# Mutating an antibody Fv against a DEAD/DEAH box helicase

The target was a DEAD/DEAH box helicase from Bacilli, possibly a single domain of it: MQLERELEQFLGFSNFRVGQREVVAHVLDGNDCFAMLPTGTGKTVCYQLSGYLLEGVVLIVSPLLSLMQDQVERMRANGEKRVIALNSFLSLEEKQCALADLSRYKFIFISPEMLGNRKIRMAIQRLTIGLFVVDEAHCISQWGHDFRPDYLELGAVREELGSPTTLVLTATATKKSTSRH

The starting binder was an antibody Fv: VH: EVQLQESGPSLVKPSQTLSLTCSVTGDSVTKDIQSWIRKFPGNKLEYMGYIAPGGVTYYHPSLKSRISITRDTSKNQHYLQLSSVTTEDTATYYCANDWKFYWGEGTLVTVSA VL: DIVLTQSPATLSVTPGDSVSLSCRASQSIDHNLHWYQQKSHESPRLLIKYITLRDSGIPSRFSGSGSGTDFTLSINSVETEDFGMYFCQQDKTDVDTFGGGTKLEIK

Structure prediction before any mutation:
């Protein structure tokens, strides 16, 4: 019940979409959670609301750089200035400015490749991580020709961060619901 | 201001273990990666390995069977041990930290019968 | 292992000349490239960190440039105190690597 009030208070929505409430409730209970949600259902609510209700930084690992940038821009447009994307698009100056005080951010999006950088990993290790999010988790599965080897190291990174509550997000098979079972 | 100072023997016999101490002042040894680097005759530098704030260590693959990096947080020190040394381990040994880029003064260690 | 290749191995110049020292990485090292000077019997001295950021107290005649795999240290109008060895270092991976060095010597 209270979760709907918190949703409206922090994000301005009156109601959860399918699956969001259950994910947020599990995460707030301190449980690691694997969630398959329909494409376009606002999976971001799952970590945004949970993040506001948890202490510490929300660290979101995402392999899709254009989606990461879109999400940061939308959050900023909605008034959340404590958000940044750490990826190869950052200039040196932007990266140095962010790394000077990462603790000022509530939400940090990071590419798997950037987590492979020792200096970046050590800066993140100094933070209190309240929620570790692996977005687009289907990139961990074998894609055949996909060169996302950095995703394979996330377990070790999670352990280095103190094994925080972990939320794994992936999309359900899009528009395939019709495959008559 | 952070300072690092190496100490230990300047002469070690082959097959012995080389043991060096790095004393850190001006910051906690647990607030940065603490590294060991050596410079061979001929000016080649080799990164030997490090100990992270959380205590995890990483070593150069060629040294992994012979190297140990440890620390004592109560003394604010970290240590290098390199076993089974040969004359090819003769070098100037430095401790260094990662975020602040400080290096110790270095200590020459000669491995000689 | 990431290999850093420095060239030239030796650079002979007259004070007042402007010079460029090259460091090439075997794969992308992002911004994790640093330049050091080392004179005889001294510890390495950090000049430039993260490709372009001059360390405190380093004269403005030193500058760094480059990206990804190709990096340059430039010294505009070499002074007599600048002669010595110059090294690049990468620290992106868990085991750092160093270049072989460039000796800057008086012609």
């Amino acid at each position: 019940m209270q979760l709907e009030r918190e949703l409206e208070q922090f994000l301005g929505f009156s109601n959860f979409r399918v699956g969001q409430r259950e994910v947020v409730a599990h995460v707030l209970d301190g449980n690691d959670c694997f969630a398959m949600l329909p494409t376009g259902t606002g999976k971001t609510v799952c970590y945004q609301l949970s993040g506001y209700l948890l202490e510490g930084v929300v660290l979101i690992v995402s392999p899709l750089l254009s989606l990461m940038q879109d999400q940061v821009e939308r959050m900023r447009a909605n008034g959340e200035k404590r958000v940044i994307a750490l990826n190869s698009f950052l200039s040196l100056e932007e990266k140095q400015c962010a790394l000077a005080d990462l603790s000022r951010y509530k939400f940090i999006f990071i590419s798997p490749e950037m987590l492979g950088n020792r200096k970046i990993r050590m800066a993140i290790q100094r933070l209190t991580i309240g929620l570790f999010v692996v977005d687009e988790a289907h990139c961990i599965s074998q894609w055949g020709h996909d060169f996302r080897p950095d995703y394979l190291e996330l377990g070790a990174v999670r352990e280095e961060l103190g094994s925080p509550t972990t939320l794994v997000l992936t999309a359900t098979a899009t528009k395939k619901s019709t495959s008559r079972h | 201001e952070v300072q690092l100072q190496e100490s230990g023997p300047s002469l070690v016999k082959p097959s012995q273990t080389l043991s060096l101490t790095c004393s850190v002042t001006g910051d906690s040894v647990t607030k940065d990666i603490q590294s060991w680097i050596r410079k061979f005759p001929g000016n080649k530098l080799e990164y030997m390995g490090y100990i992270a704030p959380g205590g995890v260590t990483y070593y150069h693959p060629s040294l992994k069977s012979r190297i140990s990096i440890t620390r004592d947080t109560s003394k604010n020190q970290h240590y290098l041990q390199l076993s089974s040394v040969t004359t090819e381990d003769t070098a100037t040994y430095y401790c260094a930290n990662d975020w602040k880029f400080y290096w110790g003064e270095g200590t020459l260690v000669t491995v000689s019968a | 292992d990431i290999v850093l290749t420095q060239s030239p191995a030796t650079l002979s110049v007259t004070p007042g000349d402007s010079v460029s020292l090259s460091c090439r990485a075997s794969q992308s090292i992002d911004h994790n490239l640093h330049w050091y000077q080392q004179k005889s019997h001294e510890s390495p001295r950090l000049l430039i960190k993260y490709i372009t950021l001059r360390d405190s107290g380093i004269p403005s005649r030193f500058s760094g440039s480059g990206s990804g795999t190709d990096f340059t240290l430039s010294i505009n109008s070499v002074e007599t105190e600048d002669f010595g060895m110059y090294f690049c270092q990468q620290d992106k991976t868990d085991v750092d690597t160093f270049g072989g060095g460039t000796k800057l010597e008086i012609k």

The site was mostly helical. A basic stretch carrying R118, K119, R121 and R126 was flanked by L92, K95, Q96 and L99 on one side and by E159 through G162 on the other. Binder residues are labelled VH or VL, and all others belong to the target. Numbering is sequential along each chain and follows no antibody scheme. All structures and binding effects described here were computed, not measured.

## 1. VH G54→Y and VH K100→Y

This pair greatly improved predicted binding over the starting design. Neither original residue had held a consistent contact. VH Y54, in CDR-H2, now lay against L161 and G162, while VH Y100, in CDR-H3, hydrogen-bonded to R126. Added surface and one less positive charge near a basic patch could both have helped. Both tyrosines were carried forward in the running best.

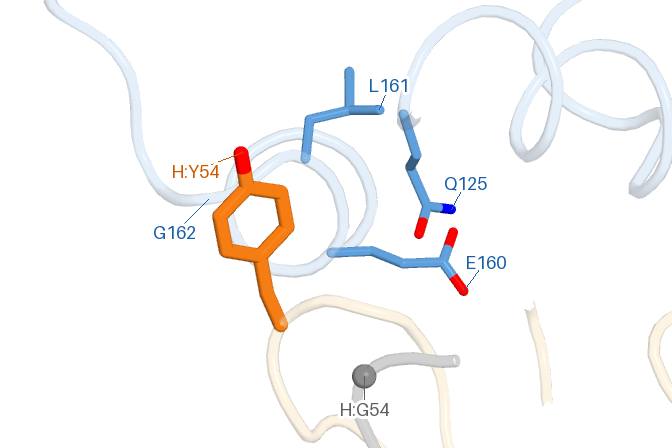
VH G54→Y beside Q125, E160, L161 and G162, with the old side chain gray, the new one orange and target residues blue. Throughout, dashed lines are the polar contacts of just the one model drawn; the text goes by what most predictions agree on, which may be fewer bonds.

## 2. VH D27→W, VL T52→L and VL L53→Q

The mutant was expected to be a weaker binder than the running best. In CDR-L2, VL L52 reached L92 but gave up the threonine's hydrogen bond to Q96, although VL Q53 still rested against that residue. VH W27 found no lasting partner where the aspartate had grazed R126. VL Y50 also lost contact with L99 and K119, so a loosened CDR-L2 may have been the cost.

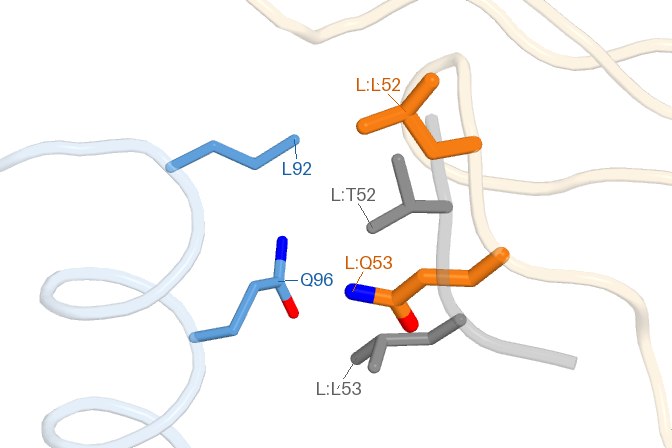
VL T52→L and VL L53→Q with L92 and Q96.

## 3. VH Y100→P and VL D94→E

Predicted binding fell sharply, and the complex could not be modelled reliably. Proline could not supply the hydrogen bond that VH Y100 had made to R126, and it may have distorted CDR-H3. VL D94, in CDR-L3, had formed a salt bridge with R121 while sitting near the acidic E160. Glutamate kept that charge on a longer arm, with unknown consequences.

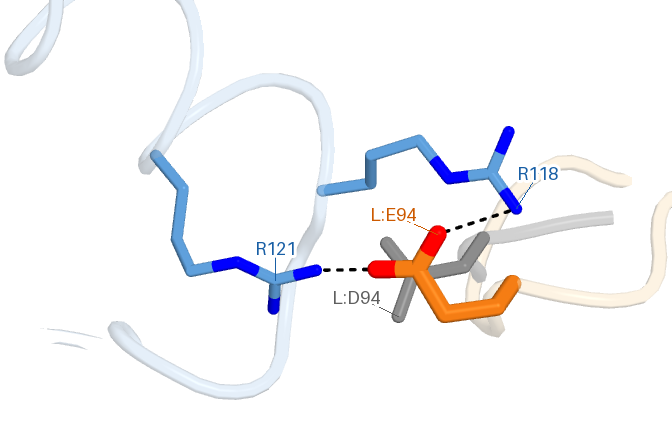
VL D94→E with R118 and R121.

## 4. VL T93→V and VL D96→N

These CDR-L3 mutations reduced predicted binding. Position 93 only brushed R118 with either side chain, but neutralizing VL D96 turned a salt bridge with R118 into a marginal contact. That seemed the likelier cause, although VH I33 also lost contact with R118 and VH Y50 its hydrogen bond to E160.

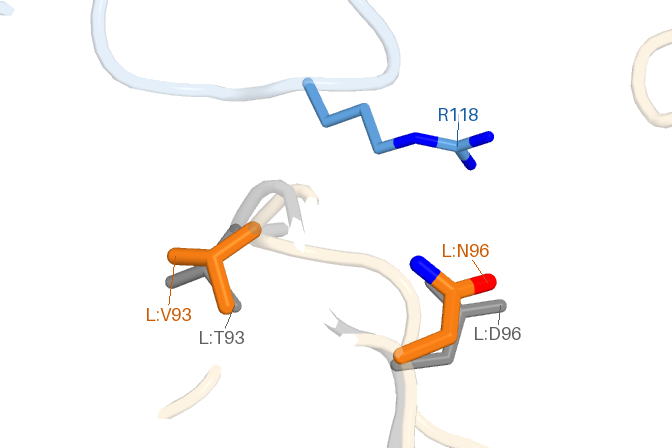
VL D96→N and VL T93→V with R118.

## 5. VH Y54→V, VL H31→Y and VL K92→W

A much weaker binder was predicted, with no trustworthy placement on the target. VH Y54 had covered L161 and G162, VL H31 in CDR-L1 had nestled among K95, L99 and I120, and VL K92 had made a main-chain hydrogen bond with R118. Valine may have been too short, or either new aromatic too bulky.

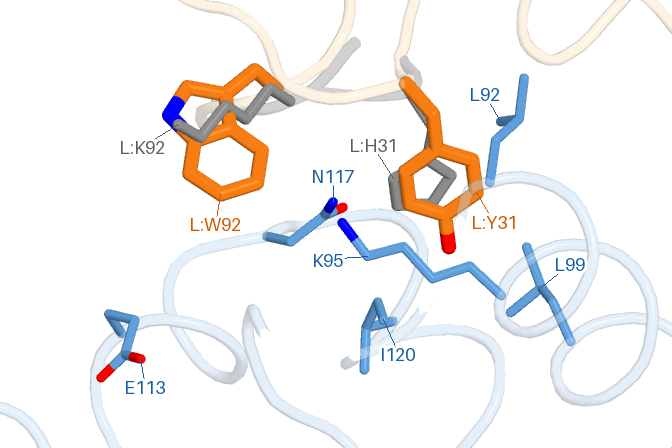
VL H31→Y and VL K92→W with L92, K95, L99, N117 and I120.

## 6. VH P53→R and VH Y54→Q

Predicted binding was greatly reduced. VH R53 made new hydrogen bonds with Q125 and R126, but it lost the proline's contact with M122 and brought a positive charge up to R126. VH Q54 lay against E160 and G162, leaving L161. The polar gains apparently did not repay the lost hydrophobic contacts.

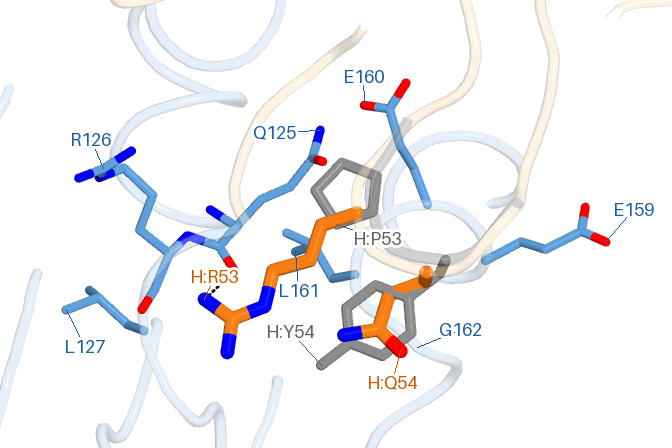
VH Y54→Q and VH P53→R with Q125, R126, E160, L161 and G162.

## 7. VH D32→N, VL Y50→F and VL I51→R

This mutant was expected to bind far more weakly, and its pose was uncertain. VH D32 had lightly touched M122 and R126. VL Y50 had rested on L99 and K119 and shared a backbone hydrogen bond with Q96, contacts that phenylalanine could in principle keep. VL I51 had leaned on L92, so an arginine on that hydrophobic spot near K95 was a plausible culprit.

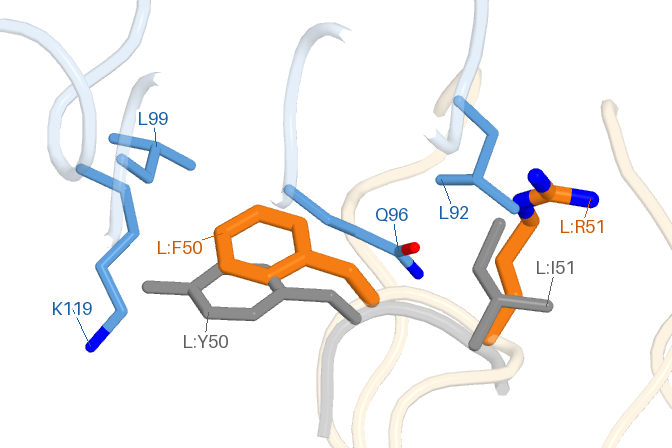
VL Y50→F and VL I51→R, laid onto the earlier design's pose, with L92, Q96, L99 and K119.

## 8. VH I33→E, VL H31→F and VL D94→N

Predicted binding improved. VH E33, in CDR-H1, replaced a nonpolar contact with R118 by a salt bridge and still met M122, though its charge lay near E160. VL F31 kept the histidine's contacts with K95, L99 and I120 and added L92, a good setting for a nonpolar ring. VL N94 held R121 by a hydrogen bond instead of a salt bridge, removing a negative charge near E160.

Elsewhere, VH D32 gained a salt bridge with R126 and VH D98 lost one with K119. No single mutation could be credited, and all three passed into the new running best.

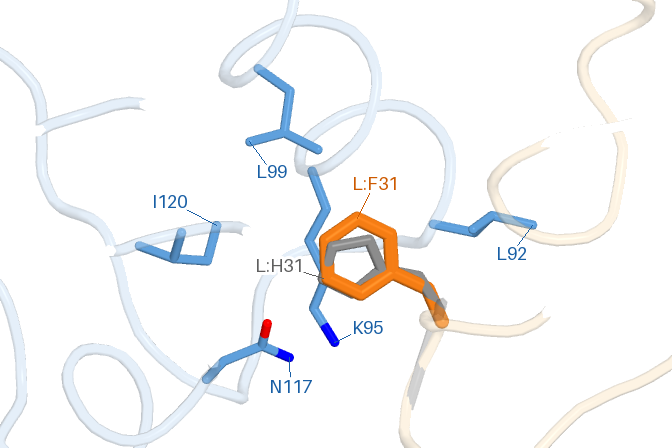
VL H31→F among L92, K95, L99, N117 and I120.

## 9. VH Y58→A and VL D30→E

Predicted binding was essentially unchanged, and the running best stood. VH Y58 had only skimmed A156 and E160, so alanine had little to lose. VL E30 kept the hydrogen bond to N117 but not the salt bridge with K95, which suggested that this ion pair was dispensable.

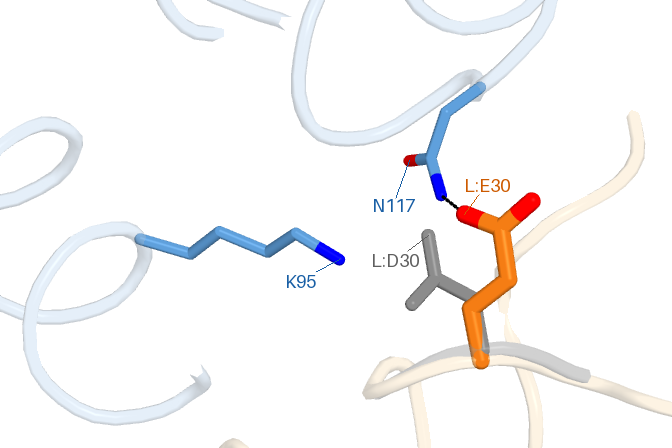
VL D30→E with K95 and N117.

## 10. VH E33→N, VH Y54→F and VL L53→F

The mutant was expected to bind about as well as the running best and was not adopted. VH F54 covered L161 and G162 as tyrosine had, implying that the ring mattered more than the hydroxyl. VH N33 stayed against M122 and shed both the R118 salt bridge and the repulsion from E160, perhaps an even trade. VL F53 made less contact with Q96 than leucine had.

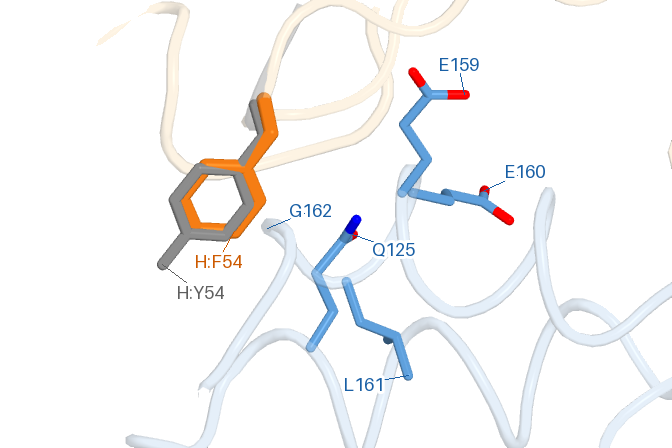
VH Y54→F with E159, E160, L161 and G162.

## 11. VH Y58→I, VL F31→Y and VL T93→G

Here predicted binding dropped steeply. VL Y31 still met L92 and K95 but no longer L99 or I120, and VL T52 lost its hydrogen bond to Q96. VH I58 and VL G93 replaced residues with only marginal contacts. Both mutants carrying VL Y31 had fared badly, suggesting that its hydroxyl fitted poorly in this hydrophobic patch, though it was never tested alone.

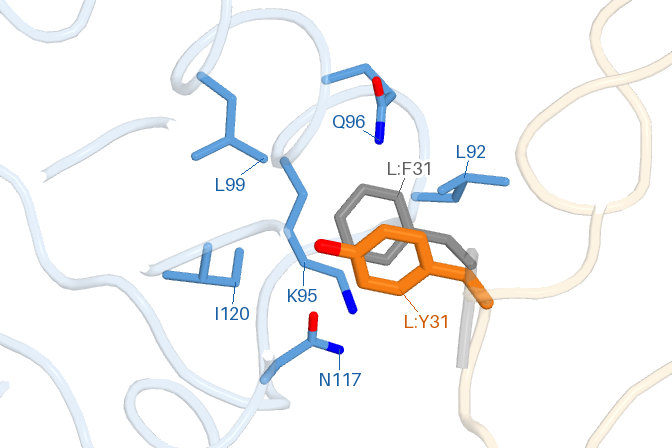
VL F31→Y with L92, K95, L99 and I120.

## 12. VH Y50→H, VL Y50→R and VL L53→R

Predicted binding was severely reduced, and no dependable complex emerged. VH Y50 had lain against R118 and hydrogen-bonded to E160. VL Y50 and VL L53 had together covered Q96, L99 and K119. Two arginines facing a surface that already bore K95 and K119 were probably repelled.

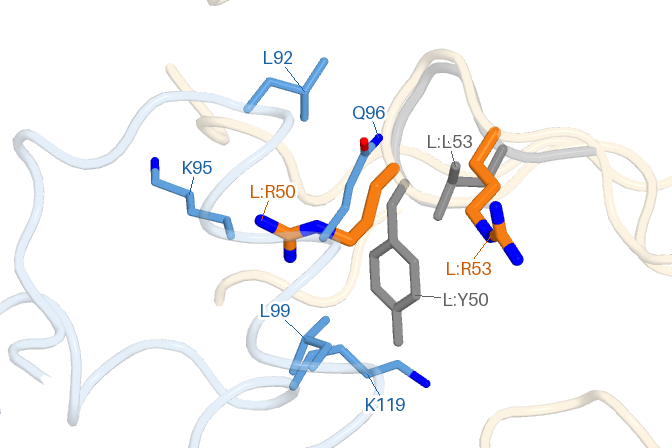
VL Y50→R and VL L53→R, laid onto the earlier design's pose, with K95, Q96, L99 and K119.

## 13. VH Y50→P and VH D98→G

These mutations left predicted binding about the same and were not kept. VH P50 lost both of the tyrosine's contacts. VH G98 retained the backbone hydrogen bond to K119 but gave up the R118 salt bridge and the contact with M122. VH Y58 took over the hydrogen bond to E160, and other acids remained around R118, but the contacts did not fully explain this tolerance.

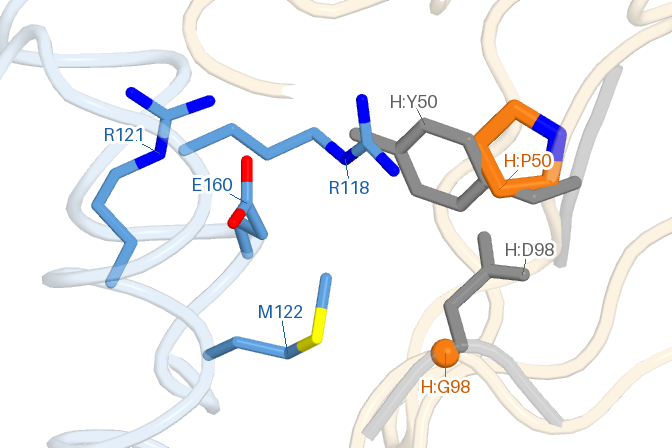
VH D98→G and VH Y50→P with R118, M122 and E160.

## 14. VH K31→T, VH Y54→M and VL K92→E

A weaker binder was predicted. VH T31 removed a positive charge near R126, and VL E92 kept the main-chain bond with R118 while adding contact with N117, both seemingly harmless. VH M54, however, reached G162 without L161, and neighbouring VH P53 lost Q125. The missing ring was the most likely explanation.

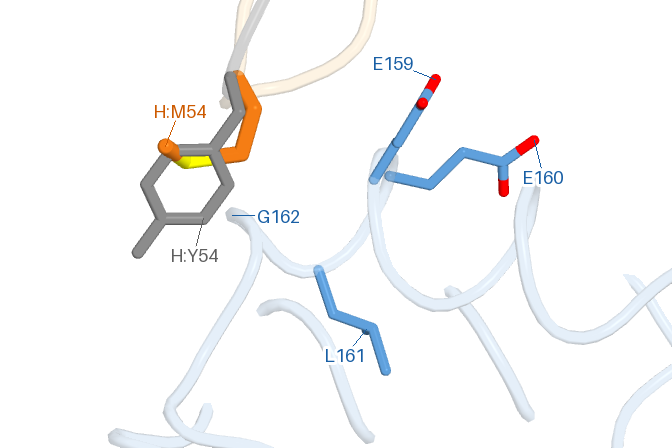
VH Y54→M with E160, L161 and G162.

## 15. VH Y54→N and VL D91→Q

Predicted binding was reduced. VH N54 left L161 and G162 and merely grazed E159 and E160. In CDR-L3, VL Q91 stayed against K119, but with a neutral hydrogen bond in place of the salt bridge. Either loss could have accounted for the result.

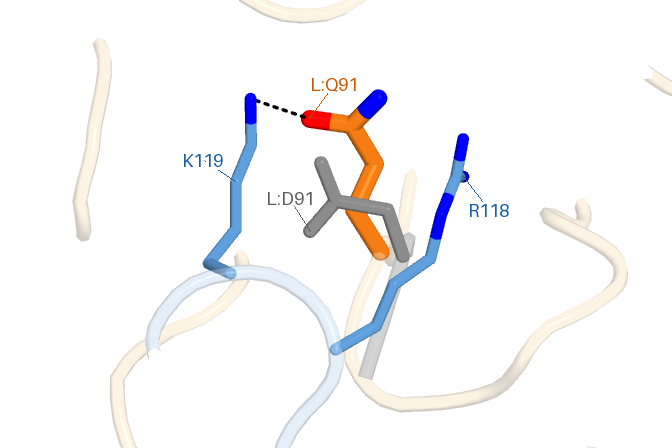
VL D91→Q with R118 and K119.

## What the target wanted

The best design was mutant 8, which carried VH I33→E, VH G54→Y, VH K100→Y, VL H31→F and VL D94→N and was expected to be a much stronger binder than the start.

Its sequence was: VH: EVQLQESGPSLVKPSQTLSLTCSVTGDSVTKDEQSWIRKFPGNKLEYMGYIAPYGVTYYHPSLKSRISITRDTSKNQHYLQLSSVTTEDTATYYCANDWYFYWGEGTLVTVSA VL: DIVLTQSPATLSVTPGDSVSLSCRASQSIDFNLHWYQQKSHESPRLLIKYITLRDSGIPSRFSGSGSGTDFTLSINSVETEDFGMYFCQQDKTNVDTFGGGTKLEIK

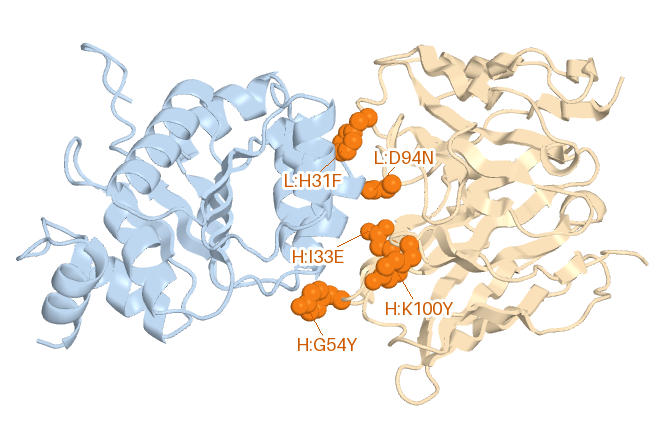
The whole final complex, with the target pale blue, the binder pale orange and side chains that differ from the start as orange spheres.

The predictions favored an acidic centre with aromatic flanks, although every mutant combined changes, so individual roles remained inferences. At the centre, VL D96 paired with R118, VL D91 with K119 and VH D32 with R126, and mutants that neutralized any of them lost ground. The salt bridges from VH E33, VH D98 and VL D30 appeared more expendable, and neutral VL N94 sufficed for R121.

On one flank, the models favored tyrosine or phenylalanine at VH 54, over L161 and G162. On the other, they favored phenylalanine at VL 31, against L92, L99 and I120, supported by VL Y50 and the hydrogen bond from VL T52 to Q96. VH W99 covered M122 and A123, and VH Y100 hydrogen-bonded to R126.

The predictions argued against nonaromatic residues at VH 54, tyrosine at VL 31, proline at VH 100, and arginines in CDR-L2 or at VH 53, where they faced an already basic surface.